Sequence changes in a minibinder against Imm1

The target was immunity protein Imm1 from Saccharopolyspora, or possibly one domain of it.

Target sequence: MSIRAGWAVVGLDGSYQGLNTTLGTPEDVAGFVEQLSDPQADSARLVHNGRPLWDAETNFPDHGVFAAVVDGFGYLSYQDATRDKAYPEGDPASEGCEFDDDDFPPGSGLPVEQFTKTLVEFLHTADRPASVTWLDLYPETAGE

Starting binder sequence: SRYRRKYFQHLFEDEENGKVQFLTLVLEKNPEGEVKARVLPLIGSPDGELSEEQEEKIEIAVEKFKER

Co-folded model of the target and the binder:
């Protein structure tokens, strides 16, 4: 199983460079986290090939996962066909960050070492990492 | 009232040109059942233009989302 990751680096002069990589090992994940630590790096989009297709005709995967590394914290958002978009309950010192594609709320950041382990768990399980607590922004009302 | 929002990431590879694009389709259904679609800026395409194939797949996905 592997993850395909895509992000961009935008220079101070406005230059654009689209980047992508394949994450197959914990070492690949560690290298990816270092690349996202670049202050000029945008948030990344992750596609896990171990997850089912949402729709076989269009080949859309069933999930949407965004990642970023800012000021020593890793941020993650996770959504799939059965789970609404959620963020980790992270370190209260994390200030959050804003990108055109996604915003990551204050307090959702994980220390980089923990963030790396969380991504390795996602790589190995193809599921939302269970090693962190997730805050569901759209909780179901108990409709009973 | 509750909105249902889903993010679908699709990877497009053009092996002949080595071009890799990430398309993220955001589908949202409001409580009345109306569906809105938004495509986030493409990764791997600085001009952001969608191909006919990508547009067709988006149309099909929107229709299927309305049904589900």
């Amino acid at each position: 199983m592997s993850i395909r990751a895509g992000w961009a680096v935008v220079g101070l002069d406005g230059s654009y460079q689209g980047l992508n990589t394949t994450l197959g090992t914990p070492e690949d994940v560690a290298g990816f986290v270092e690349q996202l630590s670049d202050p000029q790096a945008d948030s990344a989009r992750l596609v896990h090939n171990g997850r089912p297709l949402w729709d076989a005709e269009t080949n859309f995967p069933d999930h949407g996962v965004f990642a970023a590394v800012v000021d020593g914290f890793g941020y993650l958002s996770y959504q799939d066909a059965t789970r609404d978009k959620a963020y980790p309950e992270g370190d209260p010192a994390s200030e959050g960050c804003e990108f055109d594609d996604d915003d990551f709320p204050p307090g959702s950041g994980l220390p980089v070492e923990q963030f790396t382990k969380t991504l390795v768990e996602f790589l190995h399980t193809a599921d939302r990492p269970a090693s962190v607590t997730w805050l569901d922004l759209y909780p179901e009302t108990a409709g009973e | 009232s509750r909105y249902r929002r889903k993010y679908f990431q699709h990877l497009f590879e053009d092996e002949e040109n080595g071009k890799v694009q990430f398309l993220t389709l955001v589908l949202e259904k409001n409580p009345e059942g109306e569906v809105k679609a938004r495509v986030l800026p493409l990764i791997g395409s600085p001009d952001g233009e969608l191909s006919e194939e990508q547009e067709e797949k988006i149309e099909i996905a929107v229709e299927k989302f309305k049904e589900r």

All structures and effects came from comparing computed models of the complex, not from measurement.

The predicted effect of the binder changes F8I, K57F and A61S was a large decrease in binding. Binder F8 had packed against target W54 and F60, whereas I8 reached only W54. Binder position 57 moved from target T58 to F60, and S61 placed a hydroxyl near that same ring. Poorer coverage of the aromatic pair was a plausible cause, though no change was tested alone. The starting design remained the parent.

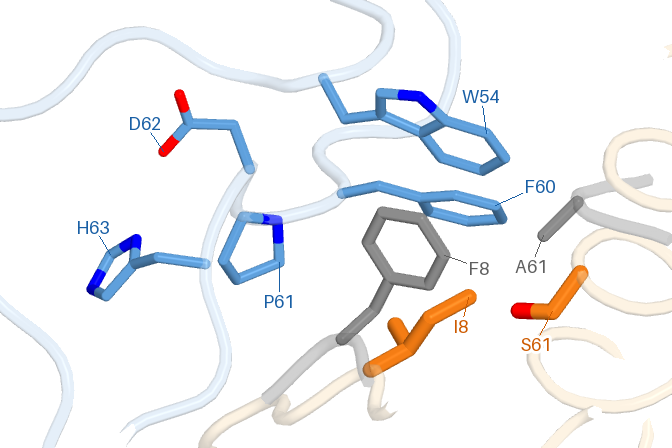
Binder changes F8I and A61S near target W54 and F60, with old side chains gray, new ones orange and target residues blue. These views use one predicted model apiece and draw its polar contacts as dashes; the text counts only contacts that most of the models share.

For this binder, I43P with A61L was predicted to hinder binding. Loop residue I43 had rested on target G6, W7 and R45. Proline only grazed the target, and the neighbouring binder residues G44 and P46 lost their hold on target Y16. In the helix, L61 added contact with target W54, but the pair was not kept.

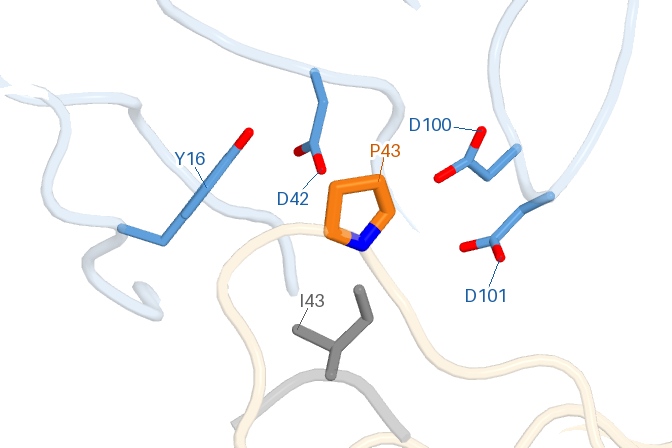
Binder change I43P near target Y16 and D101, with the old binder laid onto the new pose.

In the models, L50P with A61L appeared to boost binding, and this variant became the parent. Binder A61 had touched only target F60, while the longer leucine also reached W54 and D55, probably filling space beside the rings. Loop position 50 had no lasting target contact before or after, although proline could have helped by stiffening the loop. The result pointed to I43P as the liability in the previous variant.

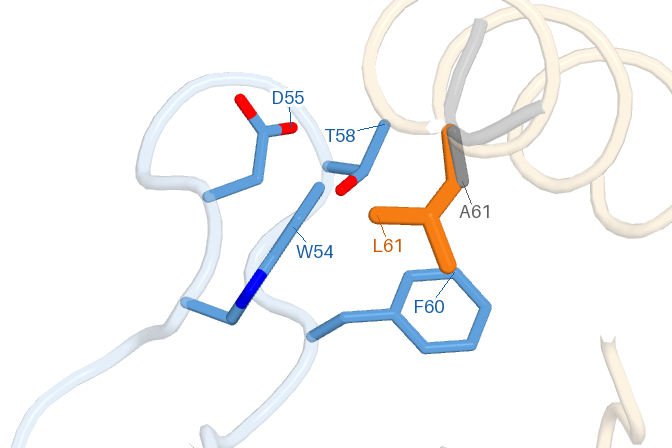
Binder change A61L beside target W54, D55, T58 and F60.

Together, R4M, R5D and F8D greatly weakened predicted binding. Binder R4 lost its salt bridges to target D84 and D136, R5 its backbone hydrogen bond to target Q79, and F8 its packing on target W54 and F60. The binder also shifted on the target. Removing positive charge near acidic residues and putting a carboxylate at a hydrophobic site were both likely costs.

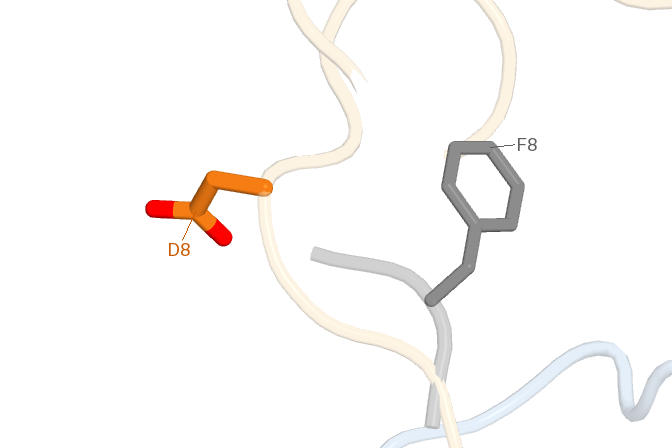
Binder change F8D, with the old binder laid onto the new pose and no target residue near enough to draw.

For the variant with Y7N and F65M, expected binding was much weaker than the parent's. In the binder's first strand, N7 kept the backbone hydrogen bond to target Q79 but lost the tyrosine's packing on target F66, Q79 and K85 and its hydrogen bond to K85. In the helix, M65 still met target W54, though without an aromatic ring. Either change could have been responsible.

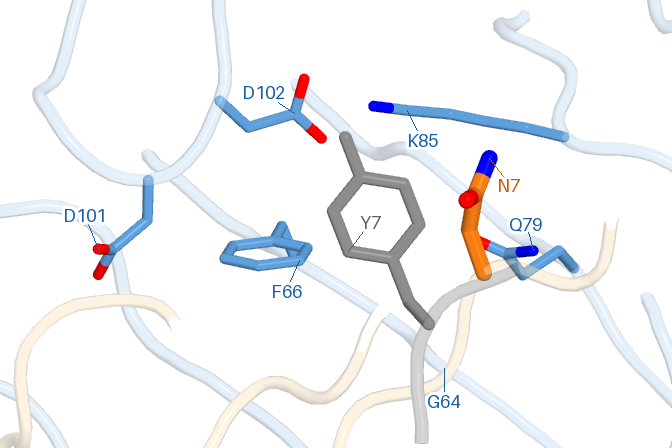
Binder change Y7N near target F66, Q79 and K85.

The computed effect of Q9T was an increase in binding, and the change was carried forward. Binder Q9 had packed on target R45 and G64 and hydrogen-bonded to the V65 backbone. T9 lay against target R45 and V47 and formed a backbone-to-backbone hydrogen bond with H63, while binder Y7 gained another with target G64. Threonine's branched side chain favors strands, so it may have improved pairing between the two proteins.

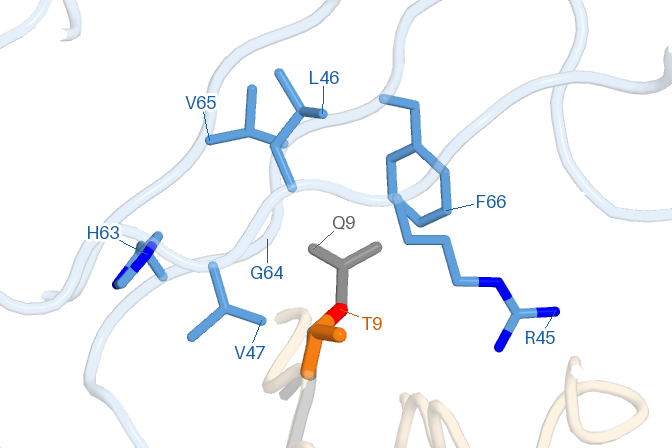
Binder change Q9T among target R45, V47, H63, G64 and V65.

On the new parent, E59R was predicted to be binding-neutral and was not kept. Neither side chain at this helix position made sustained contact with the target, which probably explained why reversing the charge mattered so little.

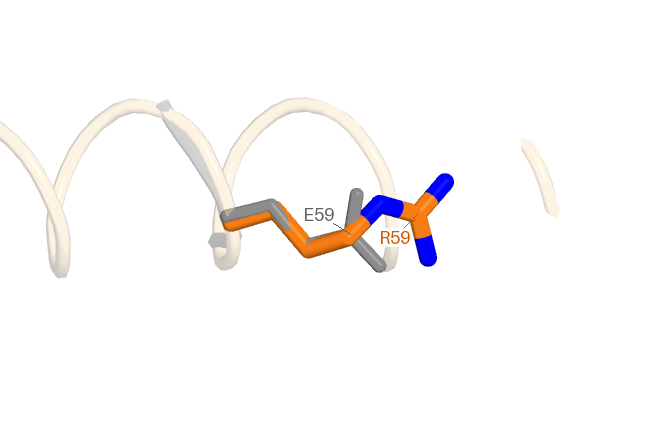
Binder change E59R, with no target residue near enough to draw.

In the predictions, K6Q, L11F and L61A appeared to compromise binding severely. Binder K6 had formed a salt bridge with target D84 and hydrogen bonds to the D80 and A81 backbone, whereas Q6 bonded only to target Q79. F11 packed on target R4 as leucine had. A61 lost contact with target D55 and undid part of an earlier favorable pair, but its share of the loss could not be separated.

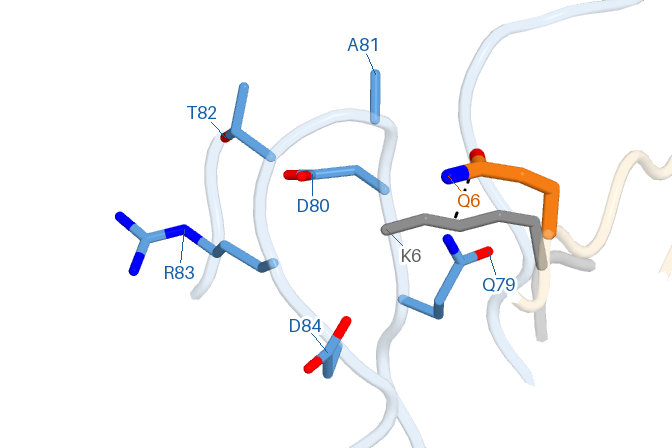
Binder change K6Q near target Q79, D80, A81 and D84.

H10A had no appreciable effect on modelled binding, and the parent stood. In the first strand, H10 had packed on target N59, F60 and P61 and hydrogen-bonded to the T58 and N59 backbone. Alanine retained only the F60 contact. The histidine's bonds apparently added little, perhaps because water could satisfy the same groups.

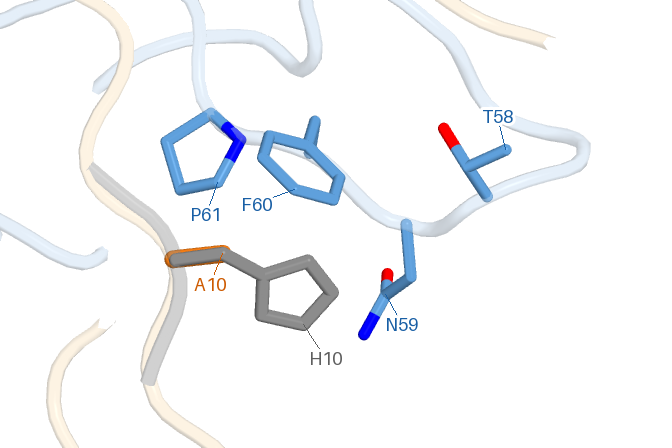
Binder change H10A beside target T58, N59, F60 and P61.

With F8V, L40V and R68A, binding was expected to be weaker than the parent's. Binder V8 still touched target W54 and F60 but no longer D62, and loop residue V40 exchanged target F66 for R45. At the binder's end, A68 lost the arginine's packing and hydrogen bond with target W54. Thinner coverage of that tryptophan was one possible explanation.

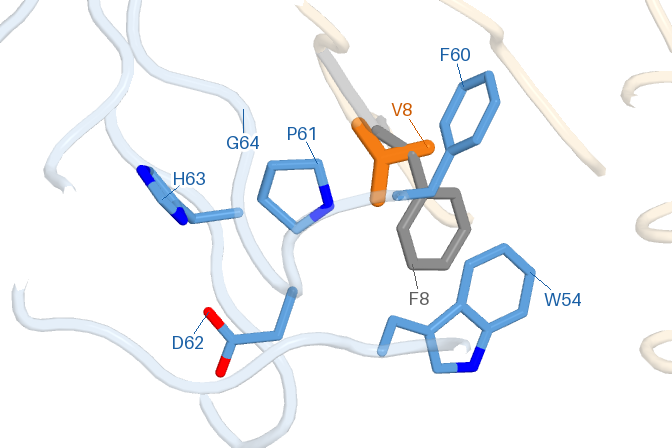
Binder change F8V near target W54, F60 and D62.

The predicted result of R2E, E13K and F65V was a large decrease in binding. Binder E2 lost the arginine's contact with target T141. E13K removed a salt bridge to target R4 and substituted a like charge, while V65 offered target W54 and F60 only a small aliphatic group. The lost charge pair and the lost ring were both credible causes.

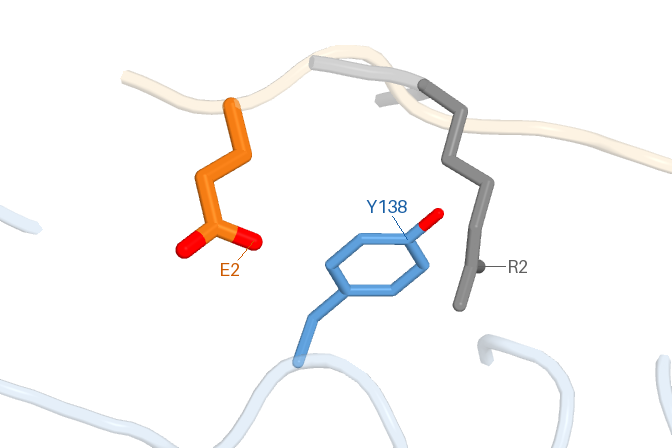
Binder change R2E near target Y138, with the old binder laid onto the new pose.

For this binder, K6R, H10K and L42V together were predicted to help binding, and all three entered the parent. R6 preserved the lysine's contacts with target Q79, D80, A81 and D84. K10 packed along target N59, F60 and P61 without the histidine's hydrogen bonds, and loop residue V42 only brushed target R45. Elsewhere, binder R5 gained a backbone hydrogen bond to target Q79, while binder G44 lost one to target Y16. These small shifts did not clearly explain the gain.

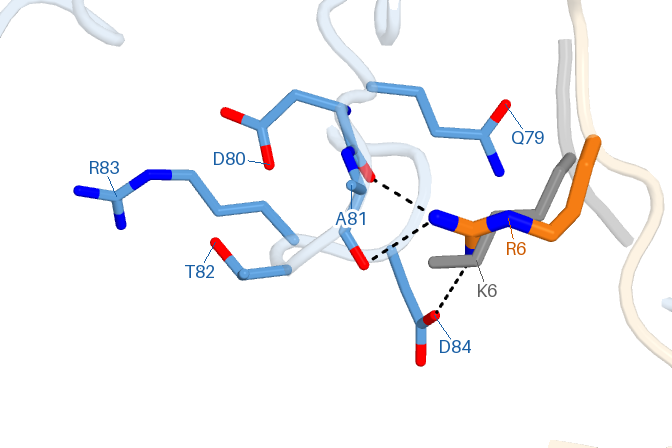
Binder change K6R near target Q79, D80, A81 and D84.

In the models, F22L appeared to be neutral and was not adopted. From the second strand, binder F22 had spread across target R4, A5, G6, N20, R45 and V47. Leucine kept the packing on G6 and R45 and the backbone hydrogen bond to R45, suggesting that a smaller hydrophobic group covered the essential part of the patch.

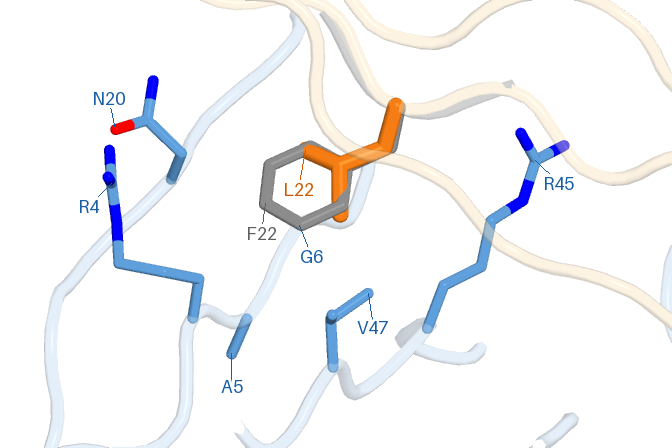
Binder change F22L among target R4, G6, N20, R45 and V47.

R4K left predicted binding essentially unchanged, so the parent was retained. Binder R4, in a loop, had formed a salt bridge with target D84, whereas lysine merely skimmed target E140. That bridge seemed dispensable, possibly because binder R6 also paired with D84.

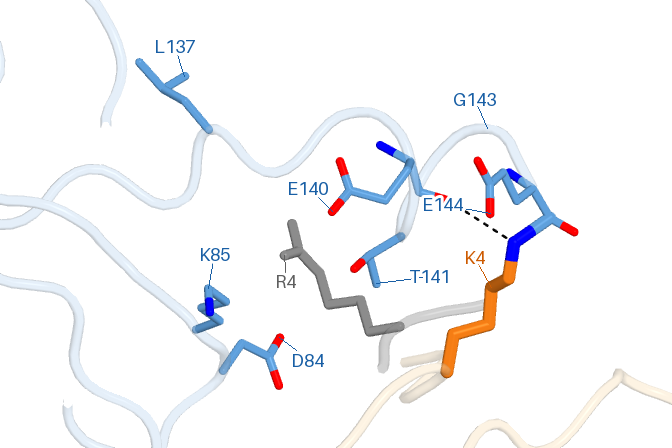
Binder change R4K near target D84 and E140.

For the variant with R6N and K57S, expected binding was on par with the parent's, and neither change was kept. Binder N6 still packed on target Q79 but lost the D84 salt bridge and the hydrogen bonds to D80 and A81. In the helix, S57 touched target F60 instead of T58. A positive charge at binder position 6 therefore looked optional, at least in this combination.

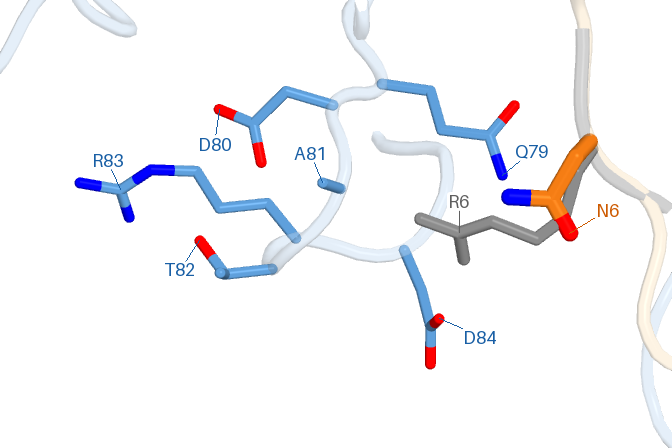
Binder change R6N near target Q79, D80, A81 and D84.

The computed effect of F22Q, I60V and R68L was a large decrease in binding. Binder Q22 kept the backbone hydrogen bond to target R45 but packed only on G6. V60 still met target E57 and T58, and L68 still met target W54. Since leucine had been tolerated at position 22, a polar amide there was the leading suspect, although it was not tested alone.

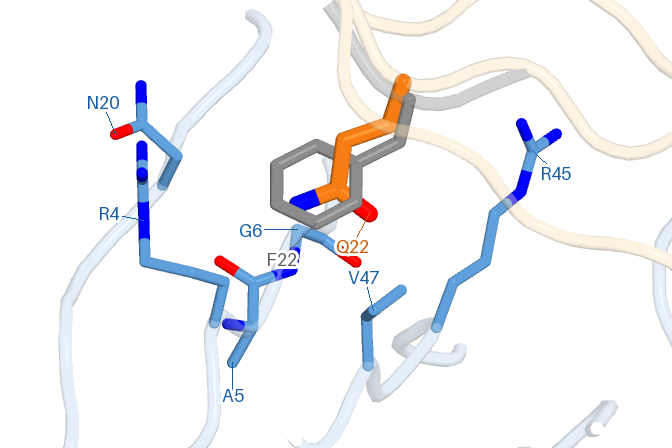
Binder change F22Q among target G6, R45 and V47.

K64H was predicted to be binding-neutral and was not carried forward. Helix residue K64 had formed salt bridges with target D55 and E57. Histidine packed against the same residues and hydrogen-bonded to both, which apparently served about as well.

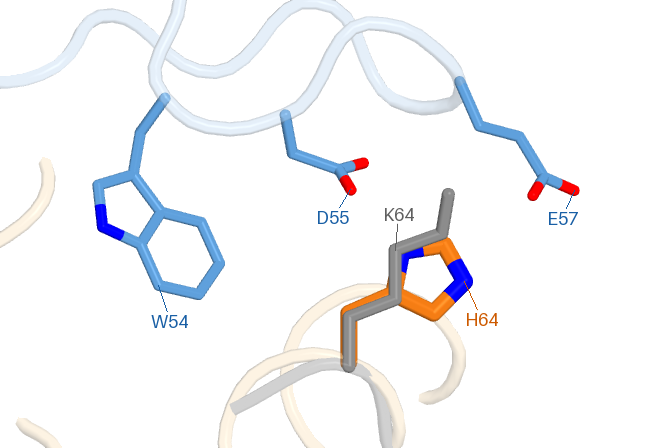
Binder change K64H beside target W54, D55 and E57.

As modelled, Y7A, L25I and K64A together appeared to be neutral, and the parent stood. Binder A7 lost contact with target K85 but kept its backbone hydrogen bonds to G64 and Q79 and still touched F66. I25 packed more fully on target F60, and A64 traded the salt bridges for contact with target W54. Unless these gains masked losses, neither the tyrosine ring nor the lysine charge was essential. The earlier drop with Y7N and F65M might thus have reflected asparagine's polarity or the loss of F65.

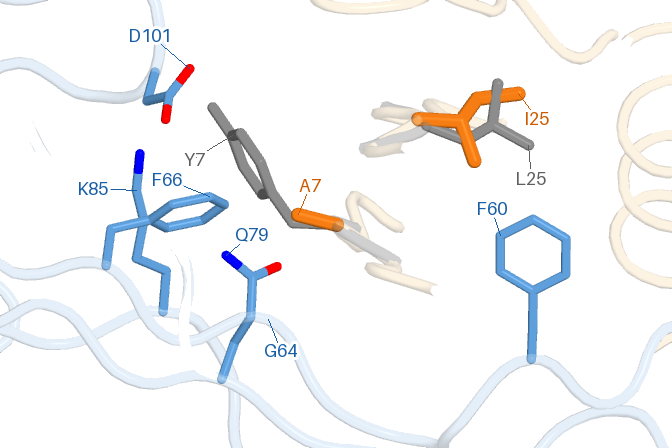
Binder changes Y7A and L25I near target F60, G64, F66, Q79 and K85.

The best design overall carried K6R, Q9T, H10K, L42V, L50P and A61L. It was predicted to bind far better than the starting design, and its interface was modelled with confidence.

Final binder sequence: SRYRRRYFTKLFEDEENGKVQFLTLVLEKNPEGEVKARVLPVIGSPDGEPSEEQEEKIEILVEKFKER

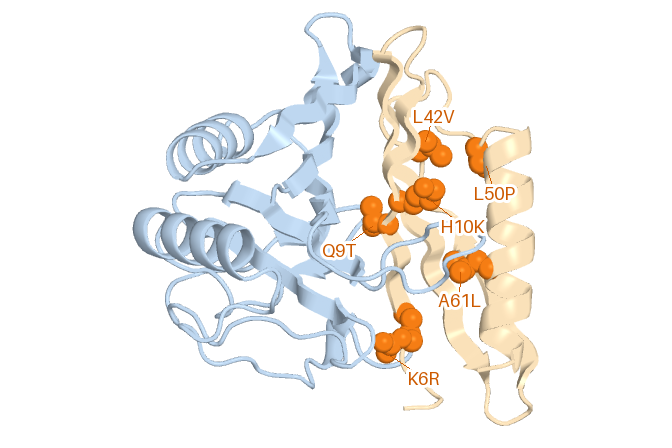
The final complex, with the target pale blue, the binder pale orange and side chains that differ from the start as orange spheres.

Against this target, the predictions favored generous hydrophobic cover for target W54 and F60, supplied by binder F8, L61 and F65, with R68 alongside W54. They also favored a first strand whose backbone paired with target H63, G64 and Q79, and threonine at binder position 9 was the only improvement traced to a single change. Around target G6 and R45, the preferred binder residues were phenylalanine or leucine at 22 and isoleucine at 43. The best design set complementary charges against target D84, D55, E57 and R4, although the salt bridges from binder positions 4, 6 and 64 could each be lost in some variant with little predicted cost.

The predictions argued against smaller or charged residues at binder position 8, removing the ring at 65, returning to a small residue at 61, a polar residue at 22, proline at 43 and charge reversal at 13. Each of these cautions was inferred from variants that carried more than one change.